Interviewer: What is the target, and where does the binder sit?

Designer: It is a heme-binding protein from Paracoccaceae, or possibly one domain of it. The site is a largely nonpolar helical surface bordered by loops. Our 93-residue minibinder meets it with its third and fourth helices.

Interviewer: Here is the target sequence: MVFKVFSSLSLEAAETICNVAIAFGRSQNFLPLTVVVLDSGGQIVVAKREDGCGIVRFDVAFAKAWGALGMGLPAKTLGVNLGQNPAFLNAIVAASGGRMAPNWGGVLILDDHDTVIGAVGISGDTGENDELCVLEGIAAAGLKPGTHKS

And here is the starting binder: SSFEEQVEELREILREIFRSGRYEEEFELSREMLRRVREGEISDELFDEFLIVFAEALAEFRARMDPRLVLRLIQEMARSYFEFMEDRARANN

Predicted starting complex, target first:
């Protein structure tokens, strides 16, 4: 008998996020994307790389998502906030094993109770365009994006 | 003890925690250091250095660790940093 392992984010939701993010990027003529969807434990649920996307894009997309989970903030907010403390930023990037990319296109996934259940990271076009794709994907899955509260 | 001696003591404490695999002691240390800086028992500068040496020790040992534990330690470090930064911003205003 094996026990069922808890899933913070369903495969169905993660597939929806990926597929809609990619379709939105195609509709906008963005460069080829790599999309990575992580659960709350930082484990890959789905990863997709469009044809023609450079192979480094997976590492960047993963780091955007993982860094957001590690810091509890959107990846773009990490760049703004930690950029004022470069010594700490360099140390925590090293501590993450390079799994932190403080740039647009890494967003936390929240459920209806504002619990972080995962994160999405995209790389391929500009950071801003990557993030537009993330937001379209999350919305299509019926989930909420984790935004910085001001 | 001088500031440099205090930093080196923290570095050695953190390395021993990670070397021994007793990671729960780091969570306790982080909470204690945050309490001390909030209560003025240690300087802001020493707390800043604590976070750096914590990150450096984690970077040194992470490859031998469960990736989920590495993530939890990063989350603790982030919580401590942003709570401290929020406290400083509030005090300066």
């Amino acid at each position: 008998m094996v026990f069922k392992v808890f899933s913070s984010l369903s495969l169905e939701a993660a597939e929806t996020i990926c597929n809609v993010a990619i379709a939105f990027g195609r509709s906008q003529n963005f460069l080829p994307l790599t999309v990575v969807v992580l659960d709350s434990g930082g484990q890959i649920v789905v990863a997709k790389r469009e044809d023609g996307c450079g192979i480094v894009r997976f590492d960047v997309a993963f780091a955007k998502a993982w860094g957001a989970l590690g810091m509890g903030l959107p990846a773009k907010t990490l760049g703004v906030n930690l950029g004022q403390n470069p010594a700490f930023l360099n140390a925590i990037v090293a501590a993450s094993g390079g799994r932190m990319a403080p740039n647009w296109g890494g967003v936390l996934i929240l459920d209806d109770h504002d619990t972080v259940i995962g994160a999405v990271g995209i790389s391929g076009d500009t950071g801003e365009n990557d993030e537009l794709c993330v937001l379209e994907g999350i919305a299509a899955a019926g989930l909420k994006p984790g935004t910085h509260k001001s | 003890s001088s500031f440099e001696e205090q930093v080196e003591e923290l570095r050695e404490i953190l390395r021993e925690i990670f070397r021994s695999g007793r990671y729960e002691e780091e969570f306790e240390l982080s909470r204690e250091m945050l309490r001390r800086v909030r209560e003025g028992e240690i300087s802001d500068e020493l707390f800043d250095e604590f976070l750096i040496v914590f990150a450096e020790a984690l970077a040194e040992f992470r490859a031998r660790m469960d990736p989920r534990l590495v993530l939890r330690l990063i989350q603790e470090m982030a919580r401590s940093y942003f709570e401290f930064m929020e406290d400083r911003a509030r005090a300066n205003n």

What do the comparisons rest on?

Designer: The structures are predicted, and each verdict on binding is computed from their interfaces rather than measured. Each trial modifies the best design so far, called the reference, and is compared with it.

Interviewer: What happens with A55E?

Designer: The binder's A55, in helix 3, rests against the target's A91. With glutamate, the design is far less likely to bind, by the model, and has no reliable placement. A larger, charged side chain probably fits poorly against this nonpolar patch.

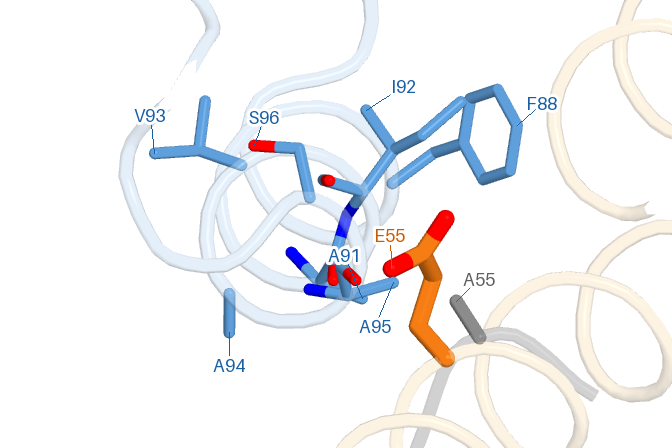
A55E overlaid on the reference pose, with the old side chain gray, the new one orange and target residues, including A91, I92 and A95, blue. These views use one predicted model apiece and draw its polar contacts as dashes; the text counts only contacts that most of the models share.

Interviewer: And Q75N, in helix 4?

Designer: The binder's Q75 lies against target G70 and hydrogen-bonds to the backbone of target L69. Predicted affinity decreases. Asparagine keeps a backbone-to-backbone hydrogen bond with G70 but loses the packing and the bond to L69. It offers the same amide on a chain one carbon shorter, so reach is the likely problem.

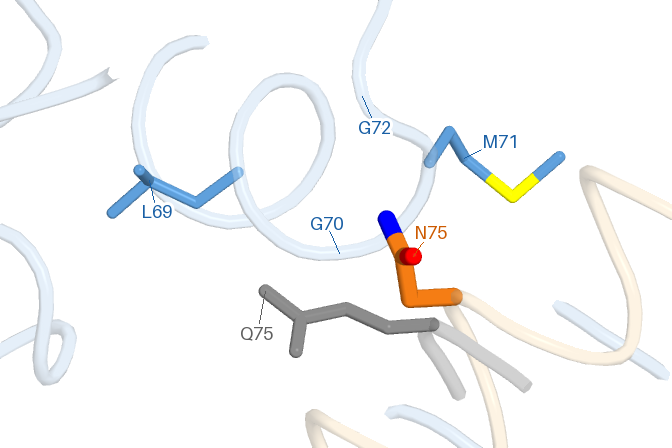
Q75N beside target L69, G70 and M71.

Interviewer: What about V70P+Y81K?

Designer: The binder's V70 only grazes target W66, A95 and R99, while its Y81 contacts target L82 and F88. The pair ranks about level with the reference and is not kept. Proline grazes the same residues, and lysine retains F88, perhaps through its hydrocarbon stem, but loses L82. Elsewhere, binder I74 gains target S96, and binder F82 loses target N81.

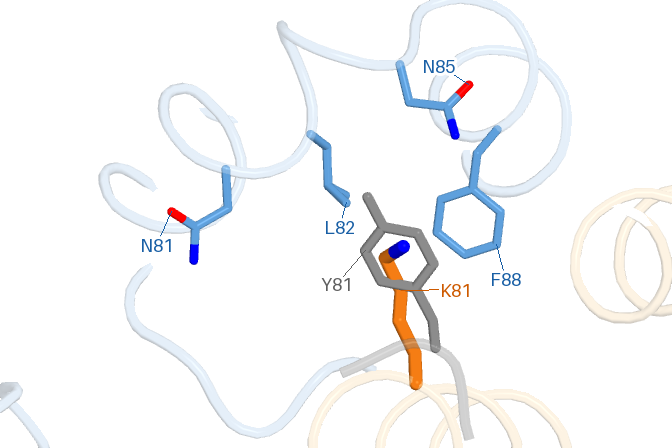
Y81K with target N81, L82, N85 and F88.

Interviewer: How does A55K+L71F fare?

Designer: Binder A55 touches target A91, and binder L71 nestles against target G41, W66 and L69. This variant ranks far lower, with no dependable pose. Lysine may pose the same size and charge problem as glutamate at 55, but the bulkier ring at 71 could also contribute.

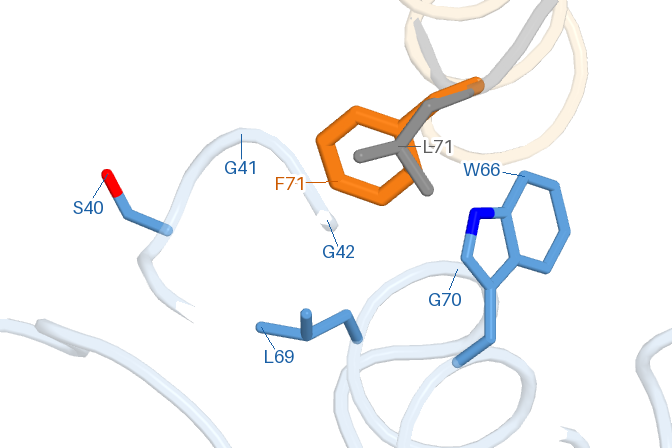
L71F overlaid on the reference pose, near target G41, W66 and L69.

Interviewer: What does A59Y+R62L do?

Designer: Binder A59 sits against target A94 and A95. Binder R62 contacts target G97, near the like charge of target R99. Predicted affinity decreases sharply, and the binder's placement becomes uncertain. Any relief from charge repulsion may be outweighed by crowding from tyrosine, though the two substitutions cannot be separated.

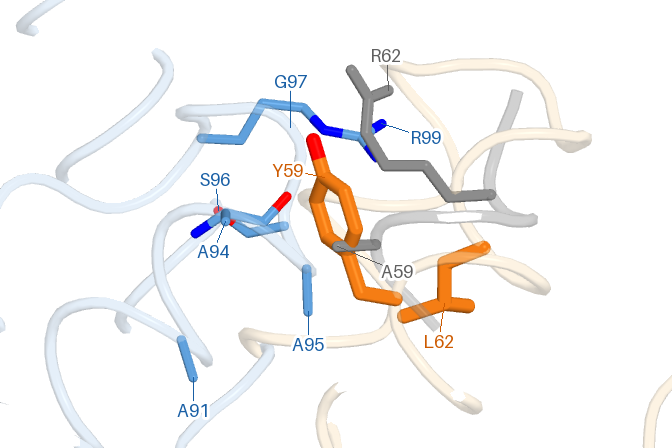
A59Y+R62L overlaid on the reference pose, with target A94, A95, G97 and R99.

Interviewer: And A59M+A78D?

Designer: Both binder alanines face nonpolar target residues: A59 meets A94 and A95, and A78 meets M71. The design underperforms badly in silico, leaving no trustworthy pose to inspect. Extra bulk at 59, a charge at 78, or both could be responsible.

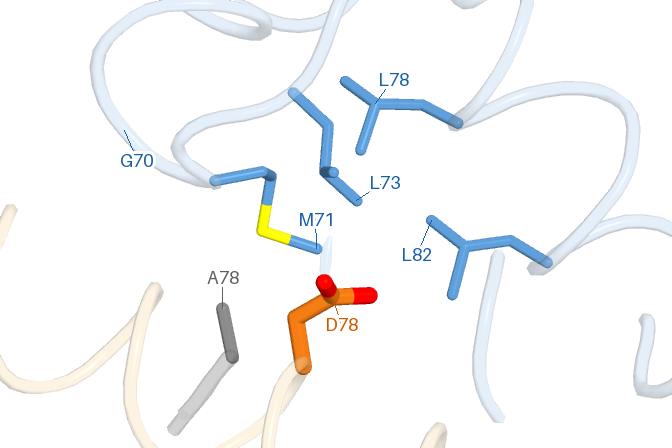
A78D with target M71, L73, L78 and L82.

Interviewer: What about D48N?

Designer: Binder D48, in helix 3, has no consistent contact with the target. The variant is more likely to bind, by the model, and becomes the reference. N48 forms a hydrogen bond with N85 in a target loop. A neutral amide can both donate and accept hydrogen bonds, which plausibly suits this partner better than a carboxylate does.

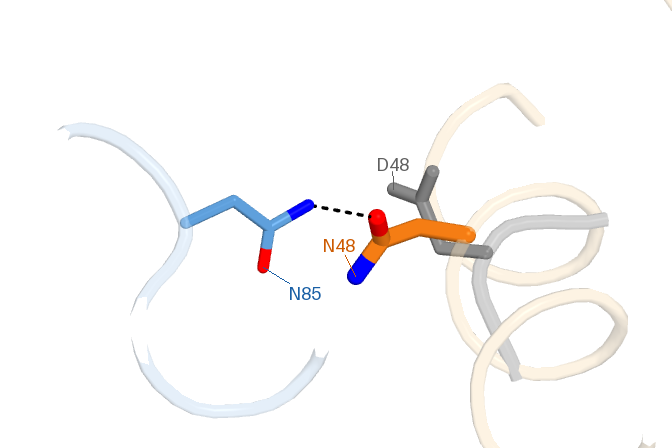
D48N beside target N85.

Interviewer: With N48 in place, how does A78D alone compare?

Designer: It replaces the binder's small contact with target M71, and the design ranks far lower. Aspartate still touches M71, but neighboring contacts shift: binder L71 leaves target G41 and L69, and binder I74 leaves target G70. New contacts, including a hydrogen bond from binder R62 to the backbone of target A95, do not compensate. The likely cost is stripping water from a charge in nonpolar surroundings.

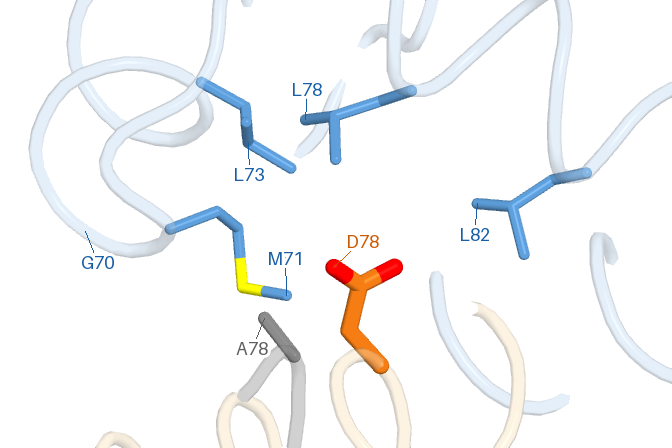
A78D near target G70, M71, L73 and L82.

Interviewer: How about A59V?

Designer: Binder A59 lies on target A94 and A95, and with valine there, predicted affinity decreases. Both contacts survive, and binder I74 gains target S96, but binder R62 loses target G97 and binder L71 loses target G41 and L69. The branched side chain may nudge the helices out of position, consistent with the earlier pairs that enlarge this residue.

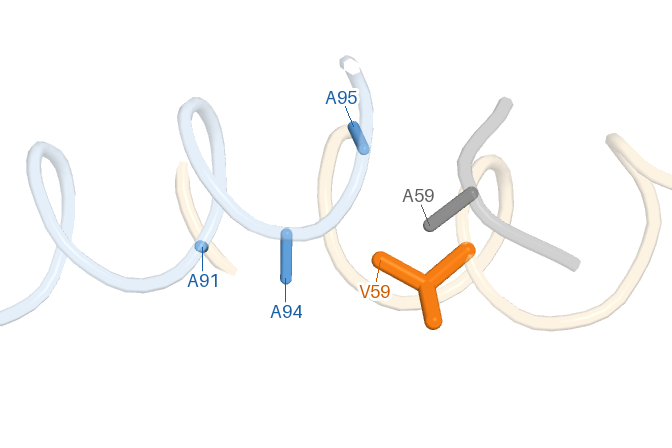
A59V facing target A91, A94 and A95.

Interviewer: What comes of I74V+M85R?

Designer: Binder I74 contacts target W66, G70, I92 and A95, whereas binder M85 has no stable partner. The pair outperforms the reference in silico, and both substitutions carry forward. R85 hydrogen-bonds to the backbone of target N81. V74 keeps its contacts except A95, while binder M77 loses target F88. The new hydrogen bond or an easier fit for valine could explain the gain, but neither is isolated.

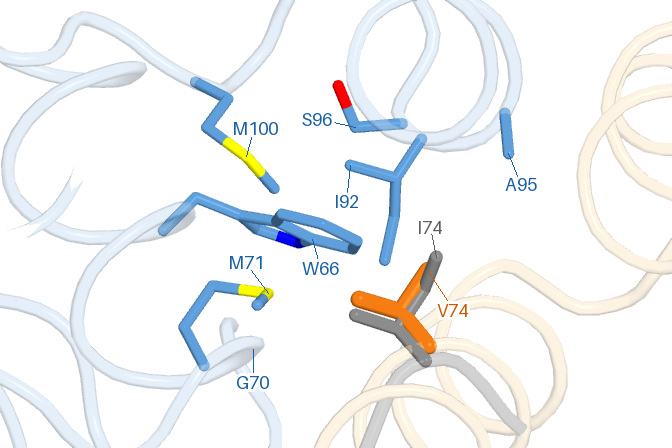
I74V among target W66, G70, I92 and A95.

Interviewer: And L51D+F82Y?

Designer: Binder L51 leans on target F88, and binder F82 on target M71, L73, N81 and L82. By the model, the variant is much less likely to bind, and its pose is unresolved. A carboxylate is probably a poor replacement for leucine beside an aromatic ring, although tyrosine may share the blame.

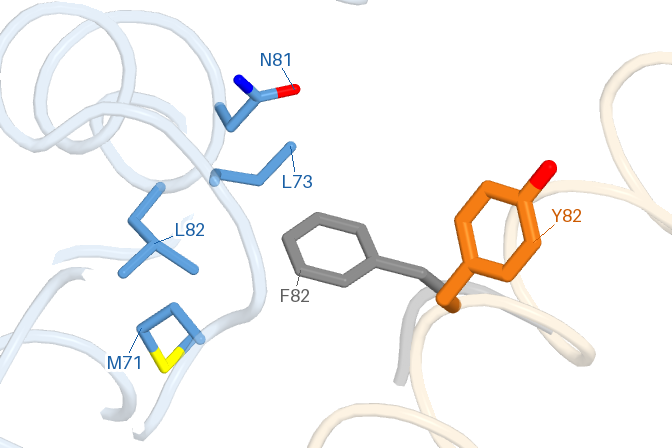
F82Y overlaid on the reference pose, with target M71, L73, N81 and L82.

Interviewer: What happens with M77I?

Designer: In the reference, binder M77 rests on target I92. Predicted affinity increases, making this the new reference. I77 holds I92 and recovers target F88, while binder A55 gains target I92 and binder V74 regains target A95. Isoleucine is branched and less flexible than methionine, and it may seat both helices more snugly.

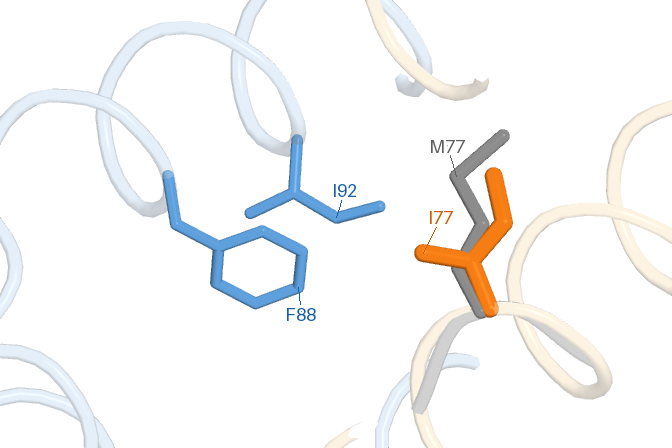
M77I beside target F88 and I92.

Interviewer: How does R68S+F82Y compare?

Designer: Binder R68 only brushes target G41 and Q43, while binder F82 still meets target M71, L73, N81 and L82. The variant ranks lower. Serine makes no lasting contact, and tyrosine keeps only M71 and L73. Its added hydroxyl may disturb a mostly nonpolar fit, but a cost from serine cannot be excluded.

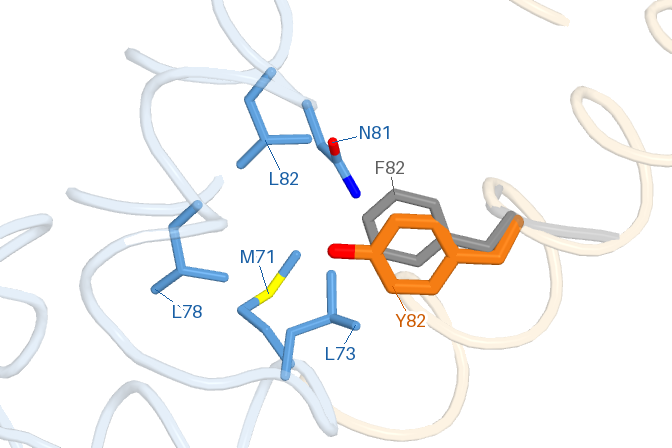
F82Y among target M71, L73, N81 and L82.

Interviewer: And R68Y?

Designer: This again replaces the binder arginine that skims target G41 and Q43. Predicted affinity is essentially unchanged, so the reference keeps R68. Tyrosine settles against G41, but that added contact brings no evident benefit.

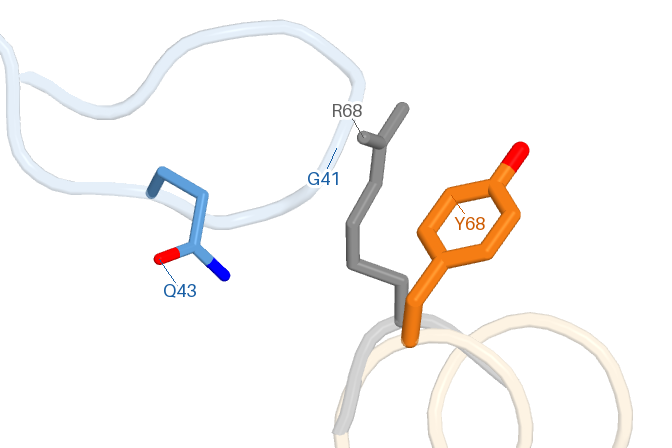
R68Y near target G41 and Q43.

Interviewer: What about A55F+E56N?

Designer: Binder A55 now contacts target A91 and I92, and binder E56 lightly touches A91. The pair underperforms by a wide margin in silico. Phenylalanine spreads across target F88, A91, I92 and A95, while N56 stays peripheral. However, binder V74 loses target I92 and A95, and binder I77 loses target F88. The ring probably takes space that helix 4 needs, though asparagine's part is unknown.

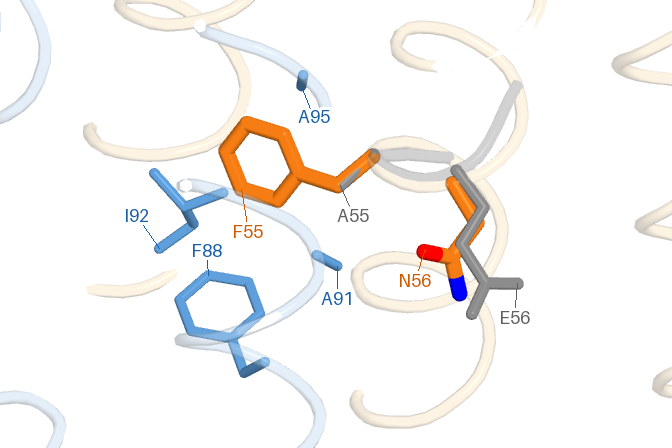
A55F+E56N with target F88, A91, I92 and A95.

Interviewer: Which design ranks highest overall?

Designer: The one carrying D48N+I74V+M77I+M85R. It ranks far higher than the start, and its interface is predicted with confidence.

Its sequence is: SSFEEQVEELREILREIFRSGRYEEEFELSREMLRRVREGEISDELFNEFLIVFAEALAEFRARMDPRLVLRLVQEIARSYFEFREDRARANN

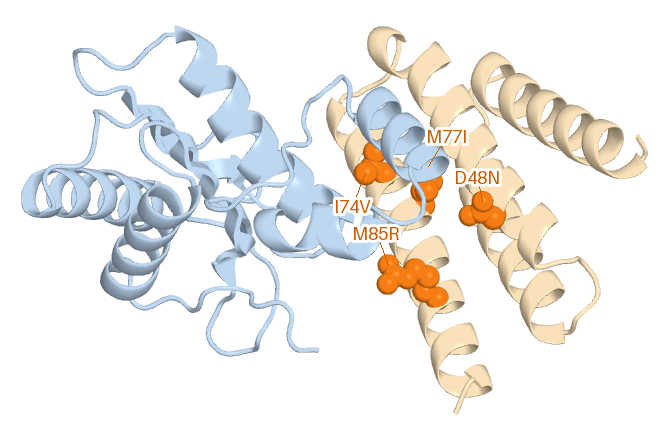
The final complex, with the target pale blue, the binder pale orange and side chains that differ from the start as orange spheres.

Interviewer: So what does this target want from a binder?

Designer: The predictions favor a closely fitted nonpolar core. On binder helix 3, L51 and I52 cover target F88, and L58 meets target A95. On helix 4, L71 and V74 meet target W66, I77 bridges target F88 and I92, and F82 covers the patch around target M71 and L73.

Around that core, they favor polar side chains that reach a hydrogen-bond partner: binder N48 for target N85, Q75 for the backbone of target L69, and possibly R85 for the backbone of target N81. Binder positions 68, 70 and 81 appear to tolerate some change.

They also favor keeping alanine at binder positions 55, 59 and 78, where the helices come close. Avoid charge at 55 and 78, extra bulk at 59 and a shorter amide at 75. On the weaker evidence of paired substitutions, also avoid a large ring at 55, charge at 51 and a hydroxyl on the ring at 82.